# Nanobody design against a Nitrospirota adaptor protein

Target, an adaptor protein from unclassified Nitrospirota (possibly one domain of it): MPTEITTTGTDTGLDARVIVFNCECHTYQQVIALFCQYIPGMTSSKAFELAWEIDHDGEAVVFAGPLKQAEEIAAKLAGGGLRVAVQ

Starting nanobody, numbered sequentially along the chain: QVKLQQSGGGLVQPGGSLRLSCAASESIDGMYVEGWYRQAPGNQRELVATIFFNGRTNYADSVKGRFTISRDNAKNTVYLQMNNLEPGDTAVYYCNLFVVESPTSADDYWGQGTQVTVSS

Here is the predicted structure of the unmutated complex.
Amino acid sequence: MPTEITTTGTDTGLDARVIVFNCECHTYQQVIALFCQYIPGMTSSKAFELAWEIDHDGEAVVFAGPLKQAEEIAAKLAGGGLRVAVQ
Amino acid sequence: QVKLQQSGGGLVQPGGSLRLSCAASESIDGMYVEGWYRQAPGNQRELVATIFFNGRTNYADSVKGRFTISRDNAKNTVYLQMNNLEPGDTAVYYCNLFVVESPTSADDYWGQGTQVTVSS
Repeated sequence: MPTEITTTGTDTGLDARVIVFNCECHTYQQVIALFCQYIPGMTSSKAFELAWEIDHDGEAVVFAGPLKQAEEIAAKLAGGGLRVAVQ
Repeated sequence: QVKLQQSGGGLVQPGGSLRLSCAASESIDGMYVEGWYRQAPGNQRELVATIFFNGRTNYADSVKGRFTISRDNAKNTVYLQMNNLEPGDTAVYYCNLFVVESPTSADDYWGQGTQVTVSS
């Protein structure tokens, strides 16, 4: 049986990614607050970096982990008015 | 109002080095990112390097390994050390400061620009 190169996840299961897109609909402070409120382990410093990335690159991955958790986070961020996808 | 004063540009031969400086008129409260942009004639302005208030840096691929951004907090000054300069680095360089200071505002400040010319 040949050895396969494992496609990566960093958790004990397959990682899903929560992606937030730029929409010009929120201030930095609003985005930072939503990220800190709903994303586990988020700091205001990291949230600012992500907000800057979204503003300048158009999108950022803000969470990676189990699909069910990613869906829950995405729903909360979308409820705050952010444009969000789970991949 | 924060004002940004640039210095350090000029004419240099390929392979040479320059250090750009950008002094802010006052210390910065809040979360901020400082950066260097450049614009060659006929081109759009492009991001060269950034430094966040927590010290994290990022670089454009075209300058990685050759340019270094740094900050002296005591002088409210950001630097761009440019080594191994190439003709393609010829541009007007602008420093930028983006600050989130209050719940409802963010401020964007630009320096006046300084010419860097790399020519034999």

All structures and binding effects described here were computed rather than measured.

## The CDR loops around target F48

Step 1 made Y32I, F52M, N54R and S102Y in the binder. Y32 had grazed target F48, while F52 lay against target F48, E49 and W52. N54 had hydrogen-bonded to target S45 and E49, and S102 to target Q29 through a backbone bond. The variant was predicted to underperform the starting design, which remained the incumbent. It could not be placed reliably on the target. Losing the F52 ring may have mattered, but no mutation was tested alone.

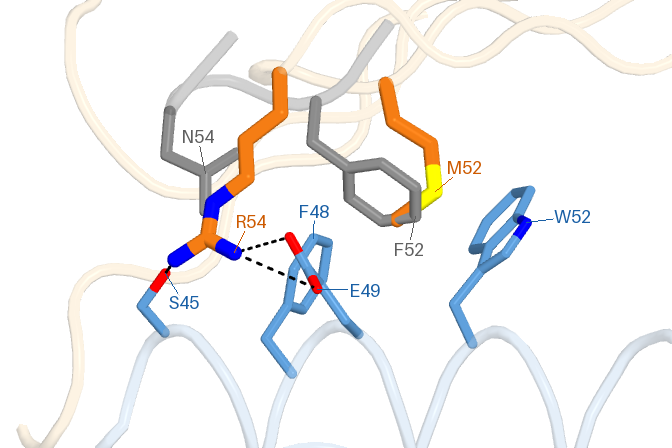
F52M and N54R near target S45, F48, E49 and W52, with old side chains gray, new ones orange and target residues blue. These views use one predicted model apiece and draw its polar contacts as dashes; the text follows the consensus of the predictions, so the two can differ.

Step 2 combined V33I, R56G, F98I and S105R. V33 had contacted target F48 and W52, and F98 touched both along with target Y28. R56 had formed a salt bridge with target E49, close to the like-charged target K46, and S105 had a backbone hydrogen bond to target Q29. These mutations presumably made binding inferior to the incumbent's. No dependable pose emerged, perhaps because an aromatic ring and a charge pair were removed together.

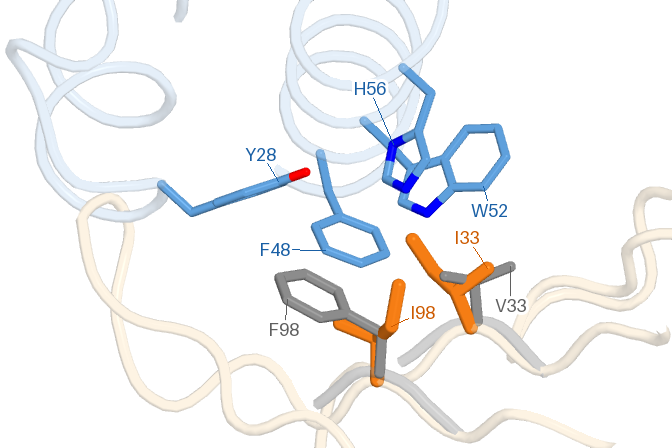
F98I and V33I overlaid on the earlier pose, with target Y28, F48, W52 and H56.

Step 3 introduced Y32W, F52I, V100L and T104V. Y32 and F52 had both reached target F48, V100 had nestled against target Y28, Q29 and F48, and T104 had brushed target Q29. The modelled association seemed to deteriorate, and the set was dropped. The binding position was uncertain. Isoleucine lacks the flat face that F52 offered the target's aromatics, which is one possible cause.

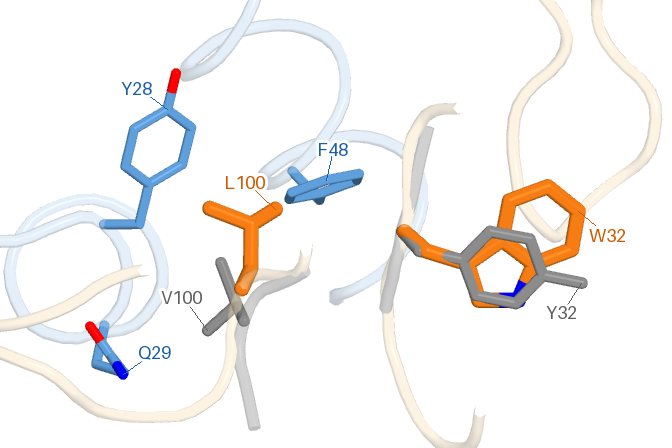
V100L and Y32W overlaid on the earlier pose, with target Y28, Q29 and F48.

Step 4 brought M31L, N54S, V100I and P103A. M31 had rested on target S44 and F48, and P103 had skimmed target T27 and Q29. N54 had bonded to target S45 and E49, and V100 had touched target Y28, Q29 and F48. This was a large predicted gain, and the variant became the incumbent.

L31 and I100 kept their predecessors' partners. S54 bonded only to target E49, A103 lightly touched target Q29, and binder F53 lost contact with target F48. Leucine is less flexible than methionine and isoleucine is slightly larger than valine, so the pair may have fitted more snugly around target F48. The credit, however, belonged to the whole set.

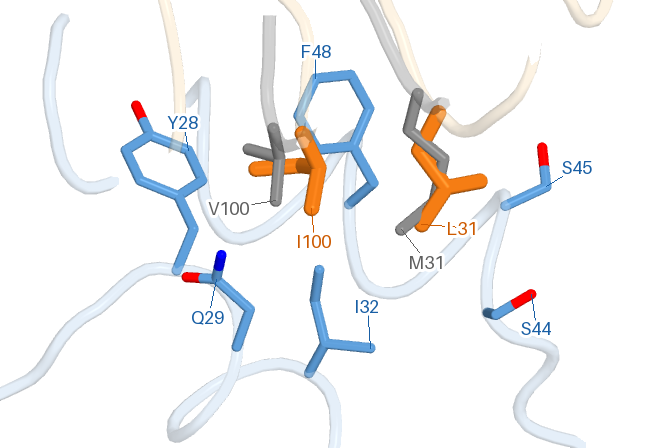
V100I and M31L beside target Y28, Q29, I32, S44, S45 and F48.

## CDR2 and target E49

Step 5 paired F52Y with S102D. F52 had lain against target F48, E49 and W52, and S102 had made its backbone bond to target Q29. The target was expected to be bound far worse than by the incumbent.

Y52 kept the same neighbors, but D102 lost the hydrogen bond. Binder A103 gained a backbone bond to target Q29, and binder L31 left target S44. The CDR3 loop may have settled less favorably, or the tyrosine hydroxyl may have been costly to bury.

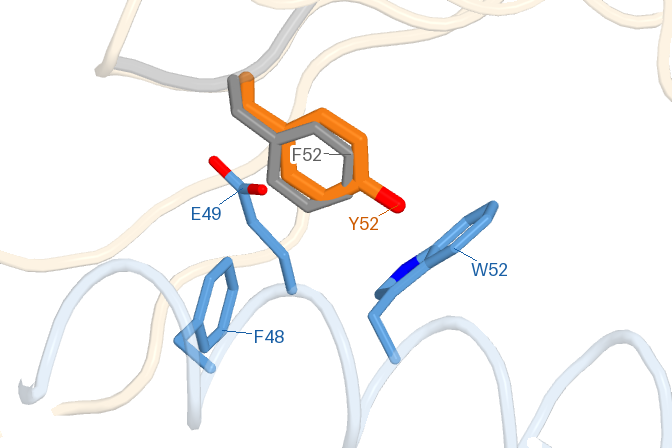
F52Y beside target F48, E49 and W52.

Step 6 made S54N and R56Y. S54 had hydrogen-bonded to target E49. In the incumbent, R56 lay along that glutamate, near target K46, and formed salt bridges with target E49 and E53. The pair greatly weakened predicted binding and left no trustworthy pose. Asparagine had been accommodated at 54 in the starting design, so suspicion fell more on replacing a positive charge with a neutral ring beside acidic residues.

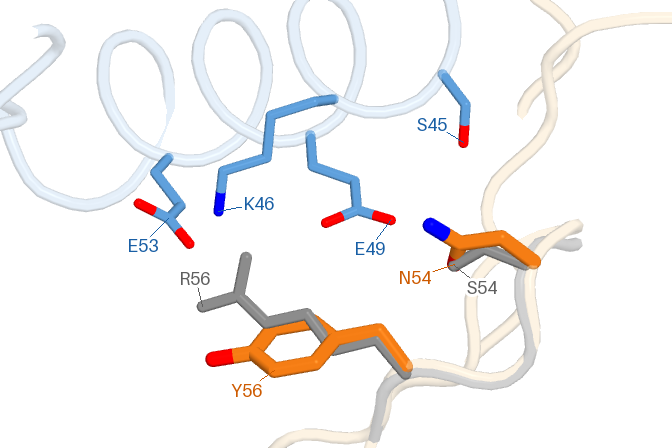
R56Y and S54N overlaid on the earlier pose, with target S45, K46, E49 and E53.

Step 7 assessed V33T, F52Y, F53H and R56Q. V33 and F52 had shared target F48 and W52, F53 had leaned on target S45, and R56 had paired with the target's glutamates. The variant fell far short of the incumbent in the prediction. Its placement was unresolved. Adding polar groups at the aromatic patch while removing the charge at 56 may have hurt in both places.

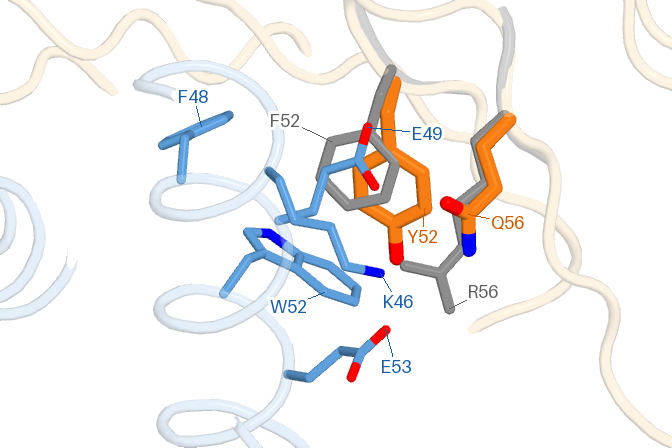
F52Y and R56Q overlaid on the earlier pose, with target K46, F48, E49, W52 and E53.

## The aromatic patch and its rim

Step 8 combined L31T, Y32I, V33L and F52H. All the original residues had touched target F48, Y32 only lightly, and V33 and F52 had also met target W52. The set presumably made the binder far inferior to the incumbent. No convincing complex formed in the model. Threonine and histidine are more polar than the residues they replaced and probably covered the target's rings less well.

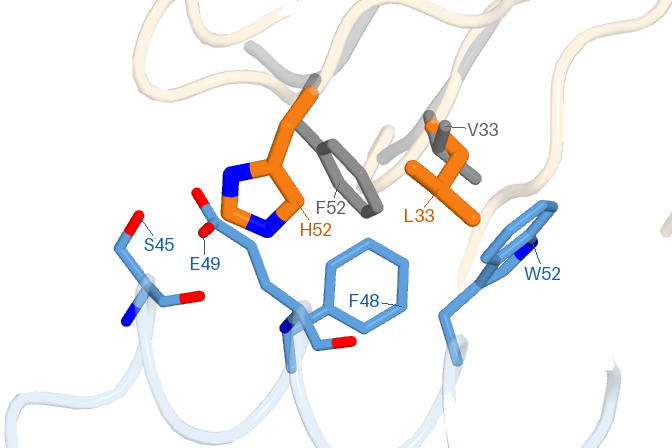
F52H and V33L overlaid on the earlier pose, with target S45, F48, E49 and W52.

Step 9 introduced L31F, F52L, F98Y and S102W. L31, F52 and F98 had all pressed against target F48, while S102 bonded to target Q29. The predicted association deteriorated sharply, with no settled pose. The new residues were largely hydrophobic, which suggested that this surface needed particular shapes as well as nonpolar chemistry.

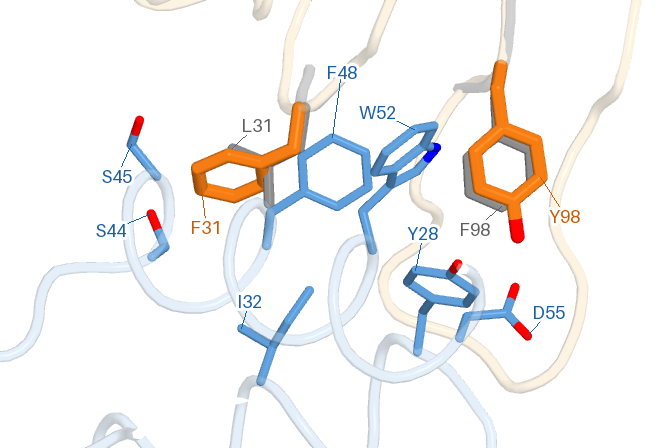
F98Y and L31F overlaid on the earlier pose, with target residues including Y28, S44, F48 and W52.

Step 10 made Y32E, F53L, R56L and S102R. Y32 had grazed target F48, F53 had touched target S45, R56 had paired with target E49 and E53, and S102 had bonded to target Q29. The computed result was a large loss, and the binder could not be positioned with confidence. Removal of the positive charge at 56 was again a plausible contributor.

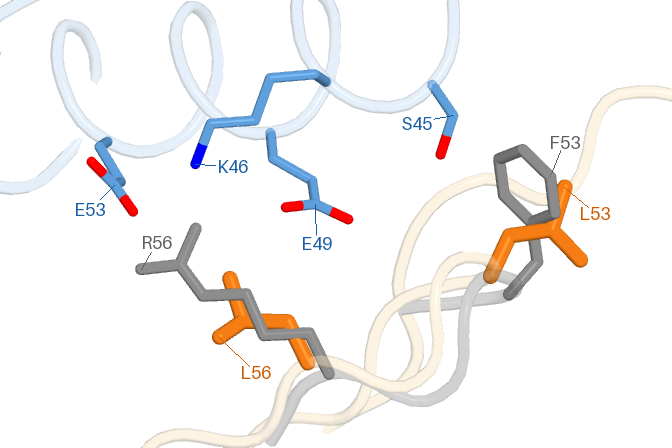
R56L and F53L overlaid on the earlier pose, with target S45, K46, E49 and E53.

Step 11 paired V33I with A103S. V33 had sat against target F48 and W52, and A103 had brushed target Q29. The target was predicted to be bound worse than by the incumbent. Both new residues kept the same partners, so the contacts did not explain the decline. Isoleucine's extra carbon may have crowded a space that valine already filled.

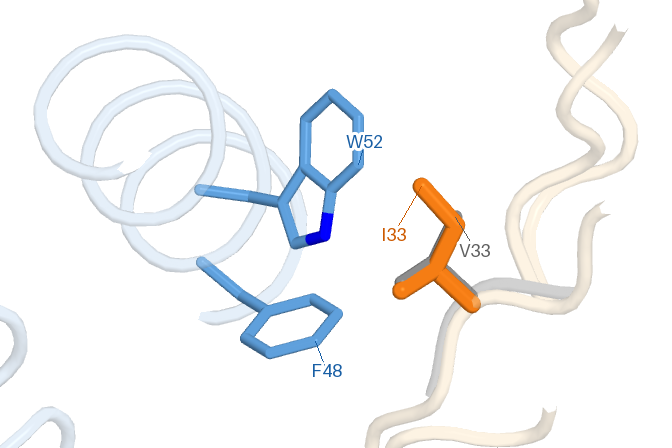
V33I beside target F48 and W52.

## The polar edges at target S45 and Q29

Step 12 brought F53W, R56P, F98Y and S105P. F53 had touched target S45, R56 the target's glutamates, and F98 target Y28, F48 and W52. S105 had a backbone bond to target Q29. The mutations markedly weakened modelled binding and gave no credible pose. Proline restricts the backbone and has no amide hydrogen to donate, so it may have disturbed either loop.

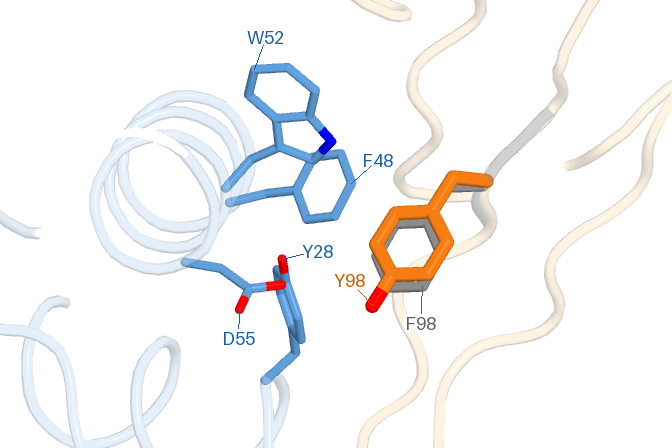
F98Y overlaid on the earlier pose, with target Y28, F48, W52 and D55.

Step 13 assessed S54K and T104S. S54 had hydrogen-bonded to target E49, and T104 had lightly touched target Q29. The variant was predicted to underperform the incumbent by a wide margin, and its pose was indeterminate. Despite the nearby glutamate, neither lysine here nor arginine in step 1 was part of a gain. Position 54 may have suited only short polar side chains.

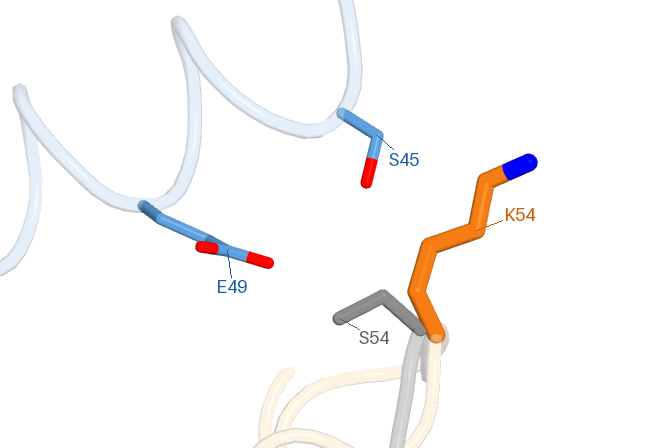
S54K overlaid on the earlier pose, with target S45 and E49.

Step 14 made F53D and R56K. F53 had rested on target S45, and R56 had formed salt bridges with target E49 and E53 near target K46. The pair presumably made binding superior to the incumbent's, and both mutations were carried forward.

D53 only skimmed target S45 and F48. K56 lay along target E49, still near target K46, but without the salt bridges. Binder L31 gained contact with target S45, while binder F98 lost target W52. These contacts did not readily explain the gain. Removing the bulky ring may have let L31 settle closer while lysine preserved a general attraction to the glutamates, but neither mutation was isolated.

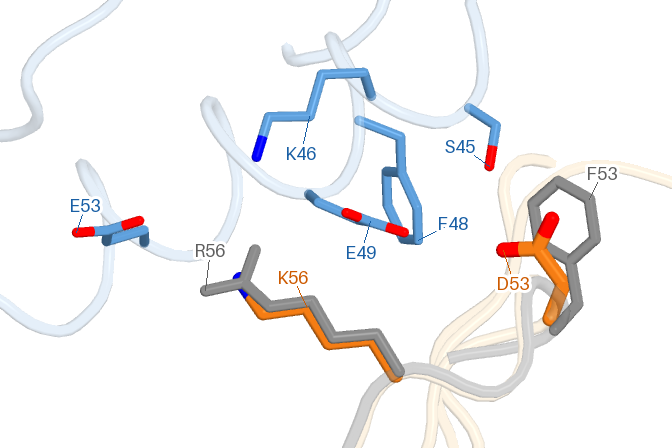
R56K and F53D beside target S45, K46, F48, E49 and E53.

## CDR1 and CDR3

Step 15 paired V33A with A106E. V33 had contacted target F48 and W52, and A106 had grazed target Q29. The modelled association seemed to deteriorate severely, and no reliable pose was found. Alanine may have left a gap against the target's rings, although the added charge could also have contributed.

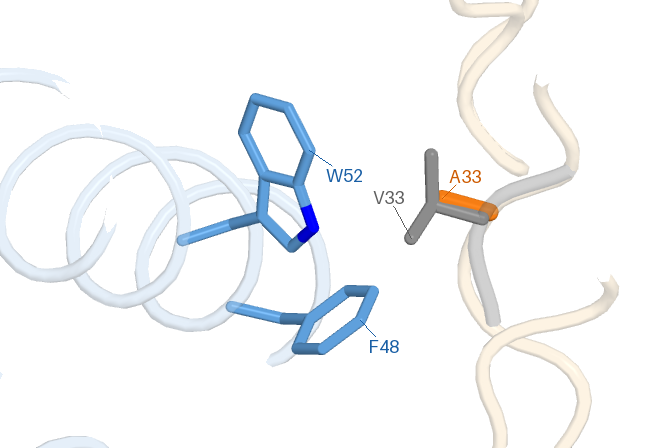
V33A overlaid on the earlier pose, with target F48 and W52.

Step 16 combined V33A with S105R. V33 had met target F48 and W52, and S105 had made its backbone bond to target Q29. This was a large predicted loss. The binder shifted, and neither new residue kept a lasting contact with the target. A second decline with V33A strengthened the case that valine helped seat the binder, though S105R had also appeared in the unfavorable step 2.

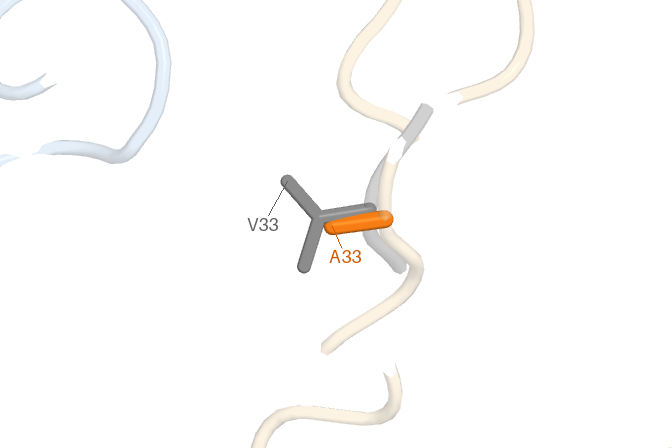
V33A with the old binder overlaid on the new pose, and no target residue close enough to draw.

Step 17 introduced Y32E, F52H, F98I and A103N. F52 had touched target F48, E49 and W52, and F98 target Y28 and F48. Y32 and A103 had brushed target F48 and Q29, respectively. The target was expected to be bound far worse than by the incumbent. The complex was poorly defined, plausibly because both phenylalanines facing target F48 were gone.

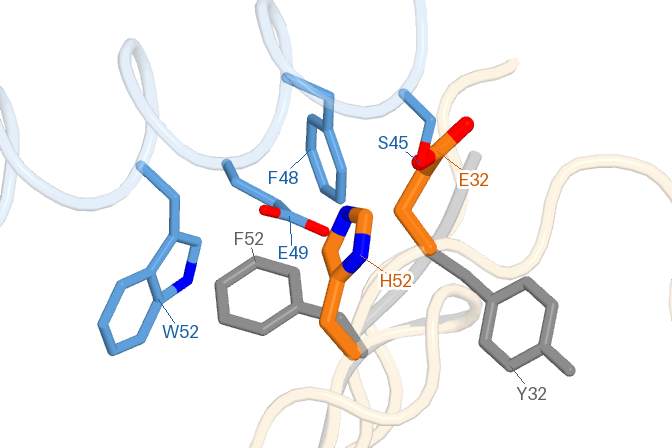
F52H and Y32E overlaid on the earlier pose, with target S45, F48, E49 and W52.

Step 18 made D29F and E101R, at binder positions with no persistent target contact. The pair greatly weakened predicted binding and was not kept. Neither new residue engaged the target, so the contacts offered no explanation. Altered loop shape or the shift toward positive charge may have been responsible.

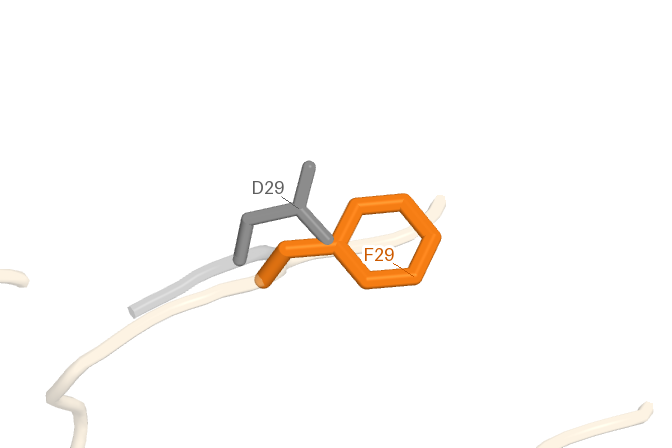
D29F, with no target residue close enough to draw.

## What the target wants

The best design came from step 14 and carried M31L, F53D, N54S, R56K, V100I and P103A. It was predicted to bind far better than the starting design, with moderate confidence in the modelled interface.

Final sequence: QVKLQQSGGGLVQPGGSLRLSCAASESIDGLYVEGWYRQAPGNQRELVATIFDSGKTNYADSVKGRFTISRDNAKNTVYLQMNNLEPGDTAVYYCNLFVIESATSADDYWGQGTQVTVSS

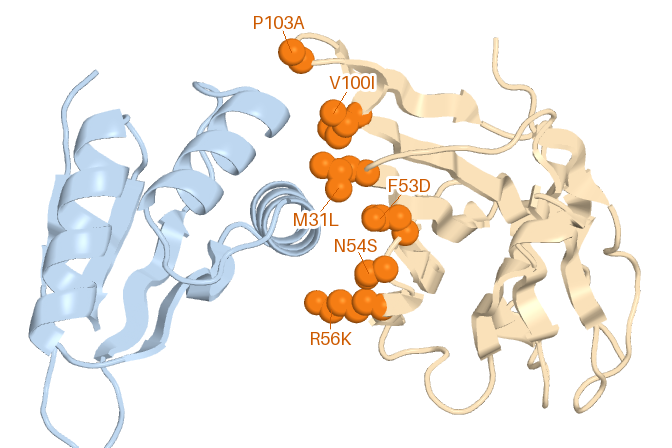
The final complex, with the target pale blue, the binder pale orange and side chains that differ from the start as orange spheres.

The predictions favored a close nonpolar fit around the target's helical patch of Y28, F48 and W52. Binder L31, V33, F52, F98 and I100 surrounded target F48, while binder V33, F52, T50 and framework L47 covered target W52. The preferred residues were phenylalanine at 52 and 98, valine at 33, and medium-sized aliphatics at 31 and 100.

At the edges, the models favored a short hydrogen-bonding residue at binder 54 and a positive one at 56, both facing target E49, though a salt bridge was not required. Binder 53 did not need a ring. Serines at binder 102 and 105 went with backbone bonds to target Q29.

The predictions disfavored variants that replaced either key phenylalanine, changed V33, put a long basic residue at 54, neutralized 56, or added bulk or charge at 102 or 105. Even changes at the noncontacting binder positions 29 and 101 were costly in the model. Because every step changed several residues, these preferences were inferred from combinations.